# Side-chain recognition between a minibinder and a NUDIX hydrolase

The target is a NUDIX hydrolase from Bacillales.

Target sequence: MDAVFQTKSAVFNYRTAAVWIEDGHILLHRQADDNYWALPGGRVKIGEDSMTSLKRELKEELGADAEVDQLVSFTENFFEYKNAPFHEIGLYYSVTRKGSSILKHGPFFGLEGERLIYQWVPLEELSSLTVYPAFLQEGLLKMPASTEHLVLHT

Starting binder sequence: MRESEEFRRGLRIFHEMVDALAIRADELDDDELEQLLRMILSYLRRLFEENRNGEHEDDFEPSSQEEFDSRLEEALARR

All structures and all shifts in binding described here come from computation, not from experiment.

## The N-terminal loop and the helix faces

The first variant, E3N, shortens and neutralizes a binder loop residue that hydrogen-bonds to the backbone of target L71. Predicted binding is essentially unchanged. Asparagine makes the same bond, which suggests that the negative charge is dispensable.

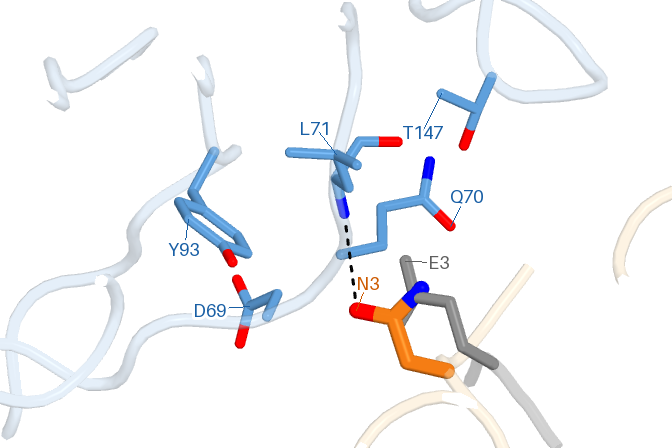
E3N beside target Q70 and L71, with the old side chain in gray, the new in orange and target residues in blue. Each close-up shows one of several predicted models, with close polar atoms joined by dashes; the description keeps to bonds found in a majority of the models.

H15M/A22I/R52H alters H15, which packs against target Y14 and D49; A22, which rests on target F5; and R52, which has no stable partner. The variant ranks far lower. No reliable pose emerges, so the cause is uncertain, though losing a polar ring at 15 or crowding the space at 22 could each contribute.

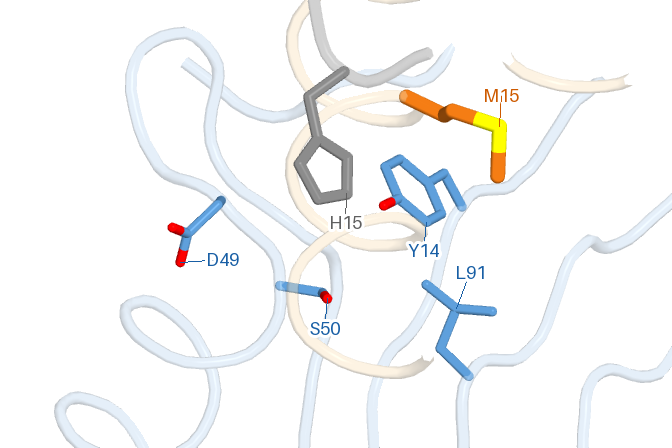
H15M, overlaid on the earlier pose, near target Y14, D49 and S50.

L11A/L33F replaces two leucines, L11 lying against target L91 and L33 against target F5 and T7. This is a much poorer predicted binder. Its placement on the target is too uncertain to interpret. Alanine may leave a cavity, or the rigid phenyl ring may not fit.

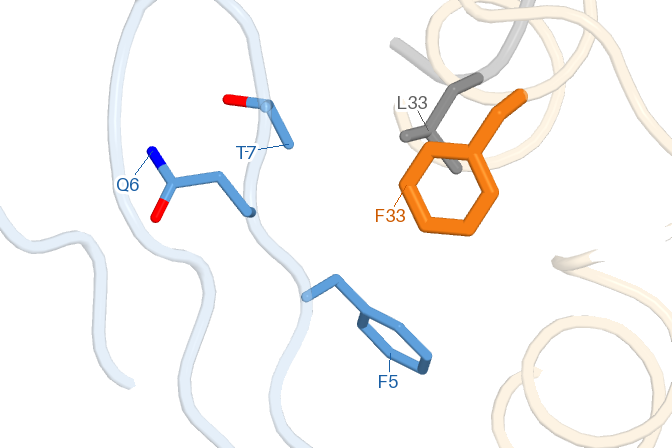
L33F near target F5, Q6 and T7.

E3Q swaps the glutamate bonded to the target's L71 backbone for an amide of the same length. The ranking holds level. Q3 keeps that bond, lies against target Q70 and hydrogen-bonds to target T147, but these additions bring no evident benefit.

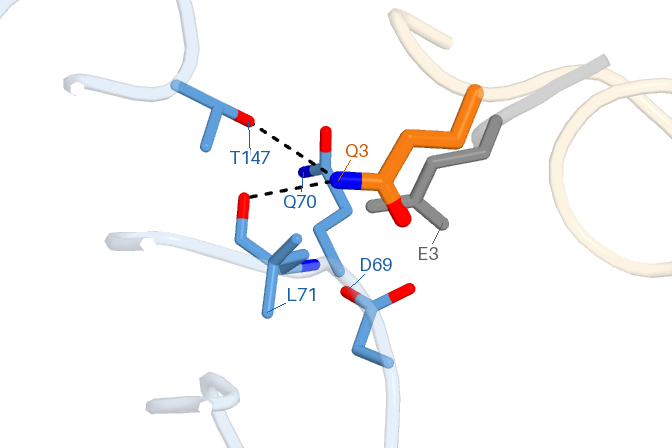
E3Q among target Q70, L71 and T147.

## The second helix and the target's F74 surface

F48V trims an aromatic side chain that contacts target L71, F74 and T147. Predicted affinity increases, and the variant becomes the current lead. V48 still meets F74 and T147 but gives up L71, which binder L11 now reaches. Binder E3 also settles against target Q70, and binder H15 gains a hydrogen bond to target S50. The smaller side chain probably lets the helices seat more comfortably.

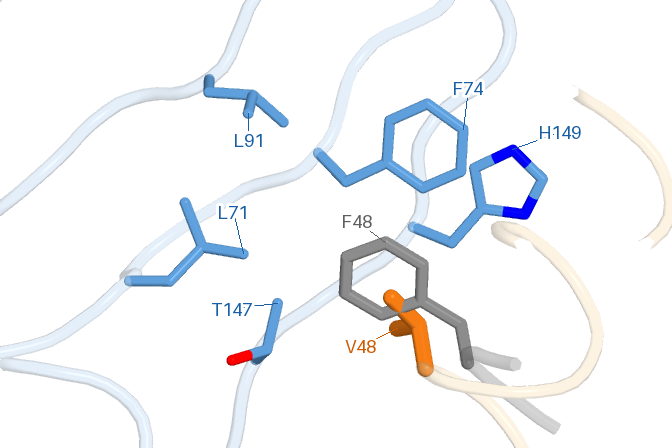
F48V facing target L71, F74 and T147.

With V48 carried forward, E3N/L44G changes E3, beside target Q70 and L71, and strips away the leucine resting on target F74. The variant scores on a par with the current lead. N3 adds a backbone hydrogen bond to Q70. G44 scarcely reaches F74, but binder F14 now contacts target F74 and I89, perhaps making up for the missing leucine.

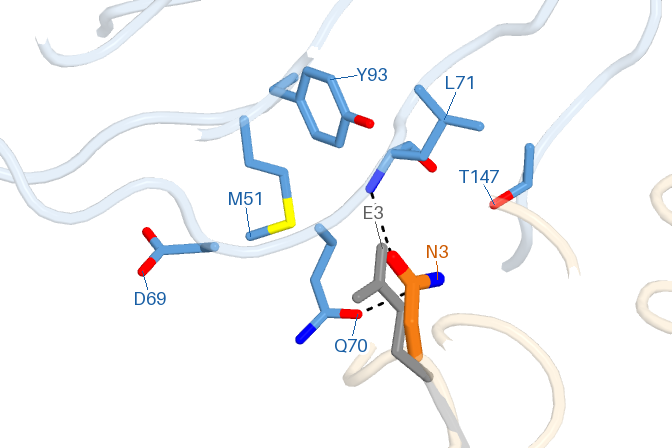
E3N near target D69, Q70 and L71.

## The N-terminus and the strand around target Q70

E3N is next made alone in the current lead, where E3 lies on target Q70 and bonds to the L71 backbone. Predicted binding stays about the same. N3 retains both interactions and adds a hydrogen bond to target T147, which, as with glutamine, seems to count for little.

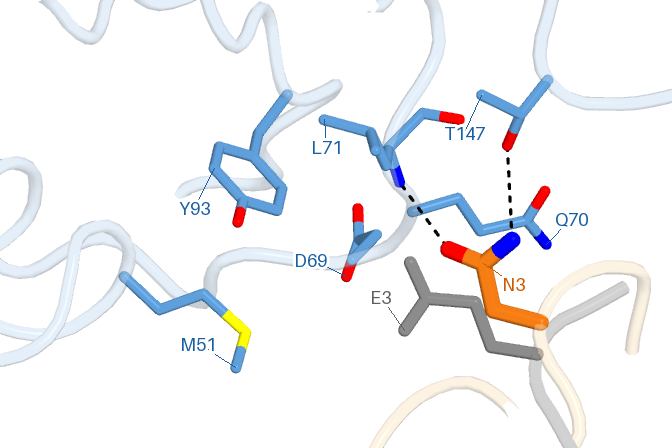
E3N between target Q70, L71 and T147.

M1R/E3N/A25K repeats that change and alters two more positions. M1 hydrogen-bonds through its backbone to target Q70 and nestles among Q70, V72, S146 and T147, while A25 touches target F5. The variant is inferior by the score. K25 stays on F5 and bonds to the target's V4 backbone, but neither R1 nor N3 holds on to the target. Since E3N alone is tolerated, a plausible reading is that charged arginine cannot replace methionine as the loop's anchor.

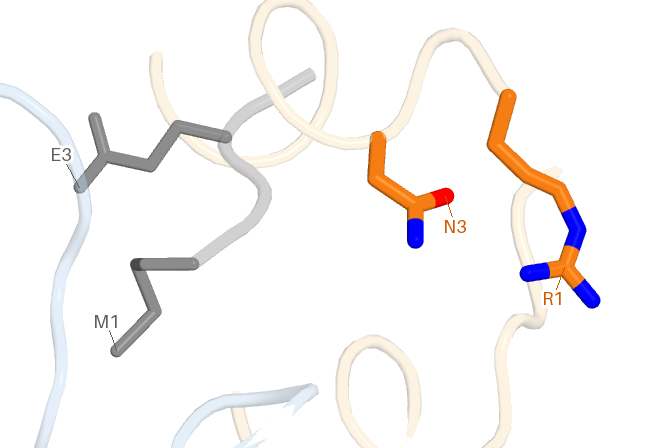
M1R and E3N, with the old binder overlaid on the new pose and no target residue near enough to draw.

E3N/R8E/L41V combines the change beside target Q70 and L71 with a charge reversal at R8, which grazes target D69, and a shortening of L41, which lies on target I89. The ranking hardly moves. N3 adds hydrogen bonds to the D69 backbone, E8 meets target M51, and V41 still reaches I89. Binder L11 leaves target L71, however, so gains and losses may cancel.

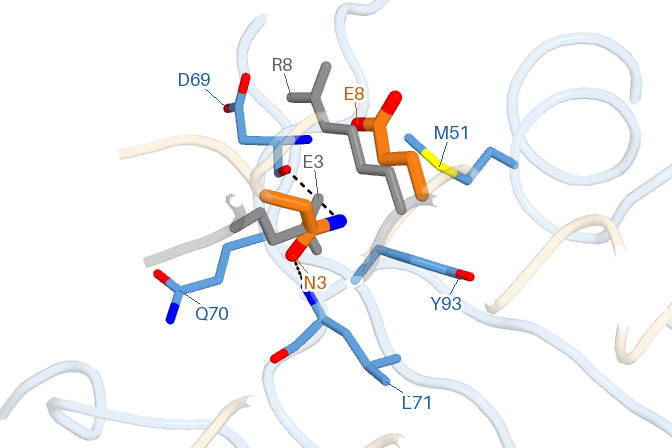
E3N and R8E near target M51, D69 and Q70.

## Polar and hydrophobic contacts along the helices

E34L/L37Y/R45V changes three residues of the second helix. E34 hydrogen-bonds to the backbone of target K8 and S9 and to the S9 side chain. L37 packs against target F5 and F12, and R45 lies over target F74 and H149 while forming a salt bridge with E76. Predicted binding is weaker. L34 turns to F12, Y37 extends to target I89 and hydrogen-bonds to H87, and V45 keeps only the packing. Binder D31 also loses its salt bridge to target K8. The added hydrophobic contact apparently fails to repay the lost polar pairings, though no single change can be blamed.

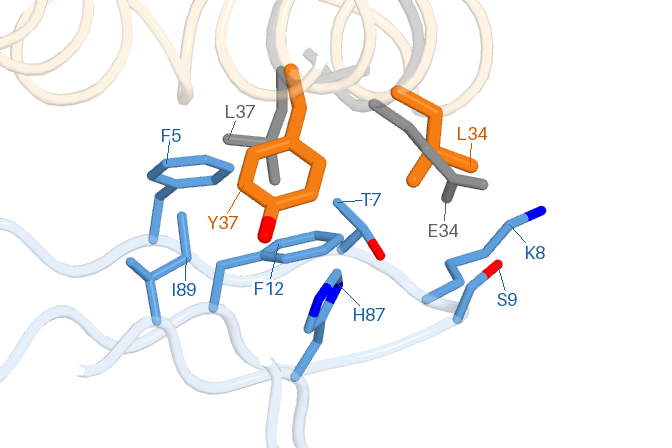
L37Y and E34L near target F5, K8, S9, F12 and H87.

E5P/D19A replaces E5, which makes no lasting target contact, and D19, which hydrogen-bonds to the backbone of target G47. Predicted affinity is about level. P5 remains off the interface and A19 rests on target I46. Binder H15 trades its hydrogen bonds with target Y14 and S50 for one to the target's K45 backbone, suggesting that this polar edge accepts more than one arrangement.

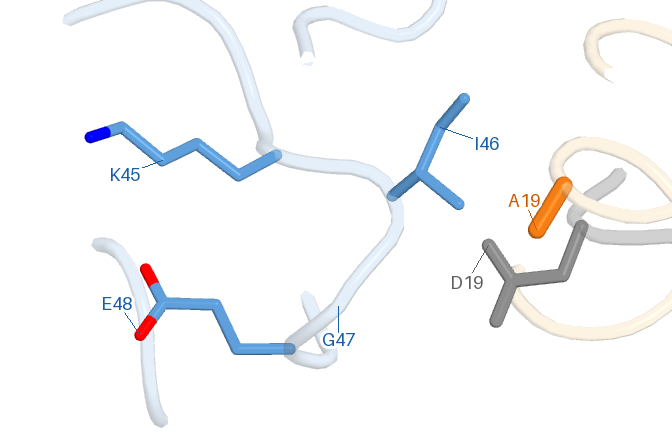
D19A beside target I46 and G47.

R52F puts an aromatic ring in place of an arginine that only brushes target S146 and T147. The variant ranks lower. F52 packs against S146, while far along the helix binder D30 and D31 lose packing with target T7 and K8. Level variants lose those same contacts, so they explain little. A large nonpolar ring may simply be ill-suited to this polar rim.

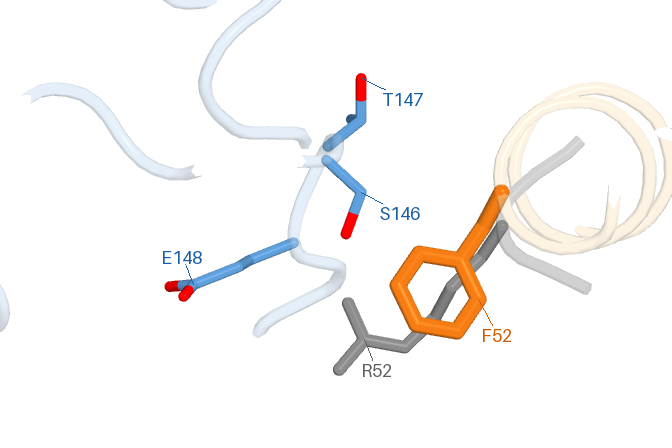
R52F near target S146, T147 and E148.

L11I/L37F alters the leucines that contact target L71 and target F5 and F12, respectively. It is neither a better nor a poorer predicted binder. I11 makes only glancing contact with target L71 and Y93, whereas F37 keeps both phenylalanines and adds target T7 and H87. There is evidently room for a ring at 37, although any benefit could be masked by looser packing at 11.

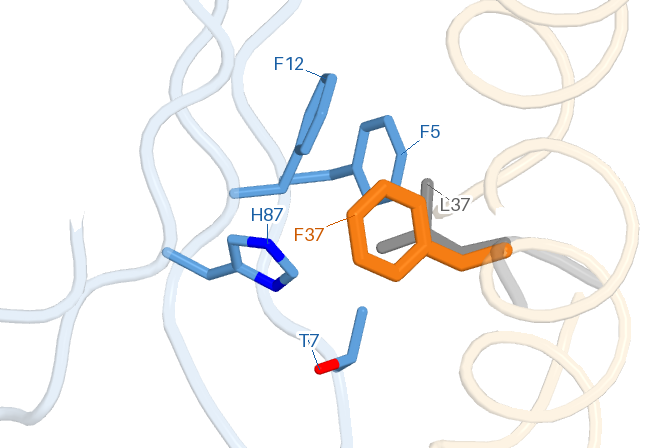
L37F among target F5, T7, F12 and H87.

## The loop and the margins of the interface

E3W/A22R/R45E changes E3 at target Q70 and L71, A22 against target F5 and I46, and R45, which contacts target F74 and H149 and pairs with E76. Predicted affinity decreases. W3 spreads across target M51, V68 to L71 and Y93, and R22 keeps alanine's partners. E45 retains only H149 and replaces the salt bridge with a like charge. That reversal is a likely cost, although the bulk added at 3 and 22 may also matter.

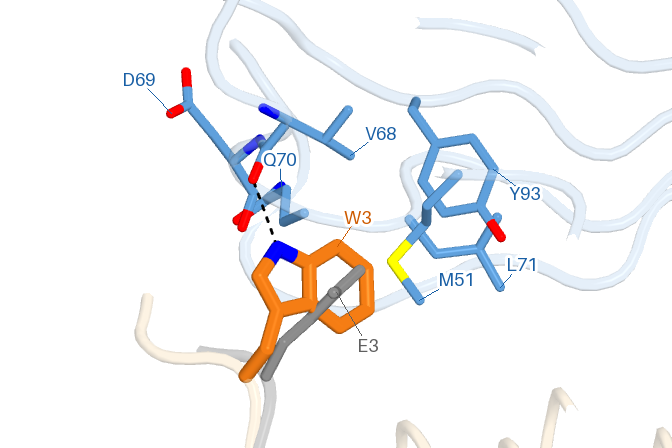
E3W, with the old binder overlaid on the new pose, near target M51, V68, Q70 and Y93.

R2K/E3N/A25K alters R2, in faint contact with target Q70 and A145; E3, at target Q70 and L71; and A25, on target F5. The variant is superior by the score and becomes the current lead, with all three changes carried forward. K2 barely reaches Q70, while N3 hydrogen-bonds to Q70, the L71 backbone and T147. K25 lies along F5 and bonds to the target's V4 backbone. Binder F7 and L41 also gain target T147 and F12, respectively.

Lysine suits such a site because its carbon chain can cover a ring while its amine reaches a carbonyl. Yet it makes the same contacts in the lower-ranking M1R/E3N/A25K, and E3N alone is neutral. The gain belongs to the combination and may depend on keeping M1.

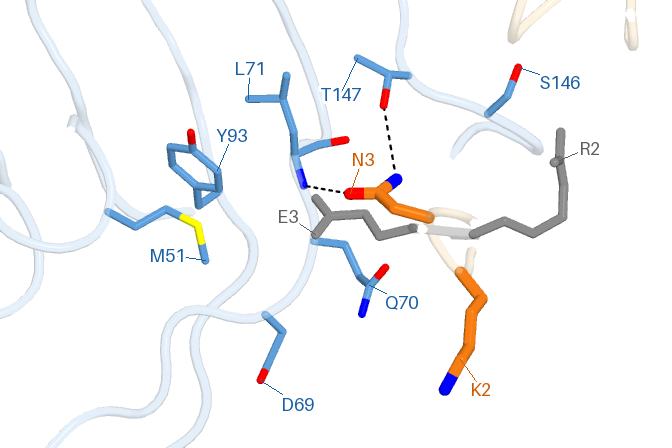
E3N and R2K near target Q70, L71 and T147.

K2D/I23V changes two residues that merely skim the target, K2 at Q70 and I23 at I46. Predicted binding shows no real shift. Both replacements remain just as peripheral, which probably explains why a charge reversal and a smaller side chain are tolerated.

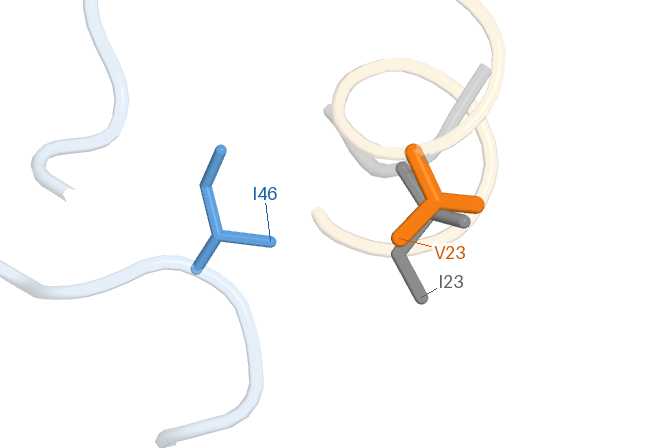
I23V near target I46.

M39Q/N53R replaces two residues of the second helix, neither in regular contact with the target. This is a better predicted binder, and it takes over as the current lead. Q39 and R53 also lack stable partners, so contacts do not account for the gain. An effect on the binder's own helix or surface charge is possible.

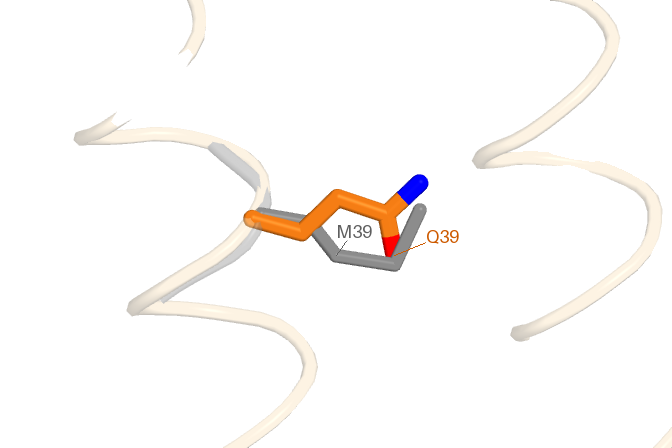
M39Q, with no target residue close enough to be shown.

F7M/L37M/R52Q alters F7, which packs against target L71 and T147; L37, on target F5 and F12; and R52, which grazes target S146. Predicted binding is weaker. M37 keeps leucine's partners and Q52 bonds to the T147 backbone, but M7 loses L71 and hardly touches T147. Binder M1 also parts from target Q70, V72 and P144. The phenyl ring may help hold the N-terminus in place, though this variant does not isolate its role.

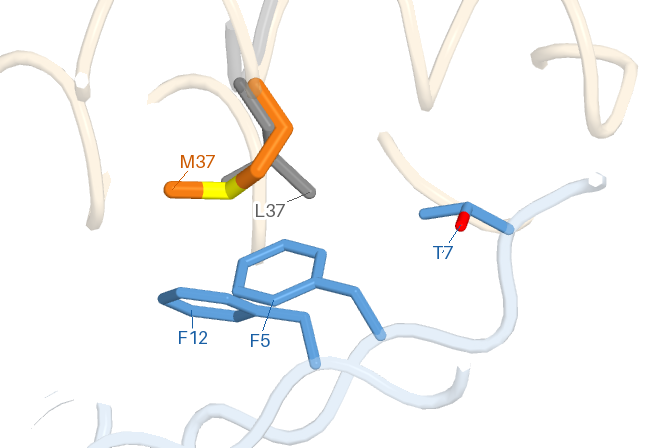
L37M against target F5, T7 and F12.

## The interface as a whole

The best design overall carries R2K/E3N/A25K/M39Q/F48V/N53R. It ranks far higher than the starting binder, and its interface is modelled with confidence.

Final binder sequence: MKNSEEFRRGLRIFHEMVDALAIRKDELDDDELEQLLRQILSYLRRLVEENRRGEHEDDFEPSSQEEFDSRLEEALARR

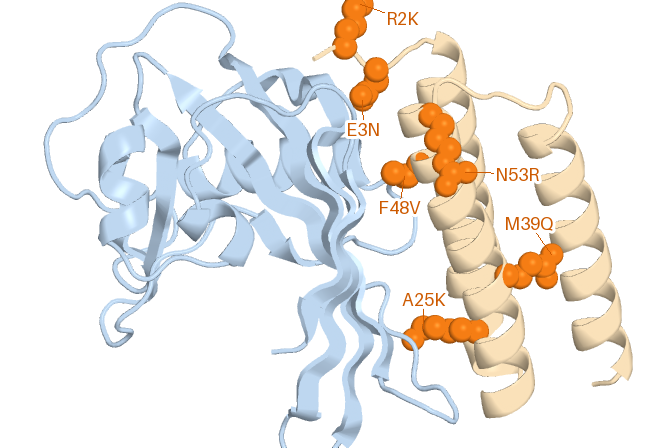
The final complex, with the target in pale blue, the binder in pale orange and side chains that differ from the start as orange spheres.

The predictions favor a binder that covers the target's exposed hydrophobic residues with side chains of well-matched size. Binder L21, A22, L33 and L37 gather around target F5, while L37 and L41 cover target F12, and F14 and V18 meet target Y14. Binder F7 and L11 rest on target L71, with M1 anchored near target V72. Position 48 offers the clearest isolated lesson, as valine is preferred to phenylalanine beside target F74 and T147.

Around these patches, the favored designs keep polar partners: binder D31 for target K8, E34 for the target's K8 and S9 backbone, R45 for target E76, H15 for target S50 and K25 for the target's V4 backbone. Position 3 accepts glutamate, glutamine or asparagine, each able to bond to the target's L71 backbone, and positions 2 and 23 appear permissive.

The predictions argue against phenylalanine at 48 or 52. More tentatively, because these changes come in groups, they disfavor arginine at 1, loss of the ring at 7 and removal of the polar pairings at 34 and 45. The largest predicted losses accompany H15M/A22I/R52H and L11A/L33F, so reshaping positions 11, 15, 22 and 33 calls for particular caution.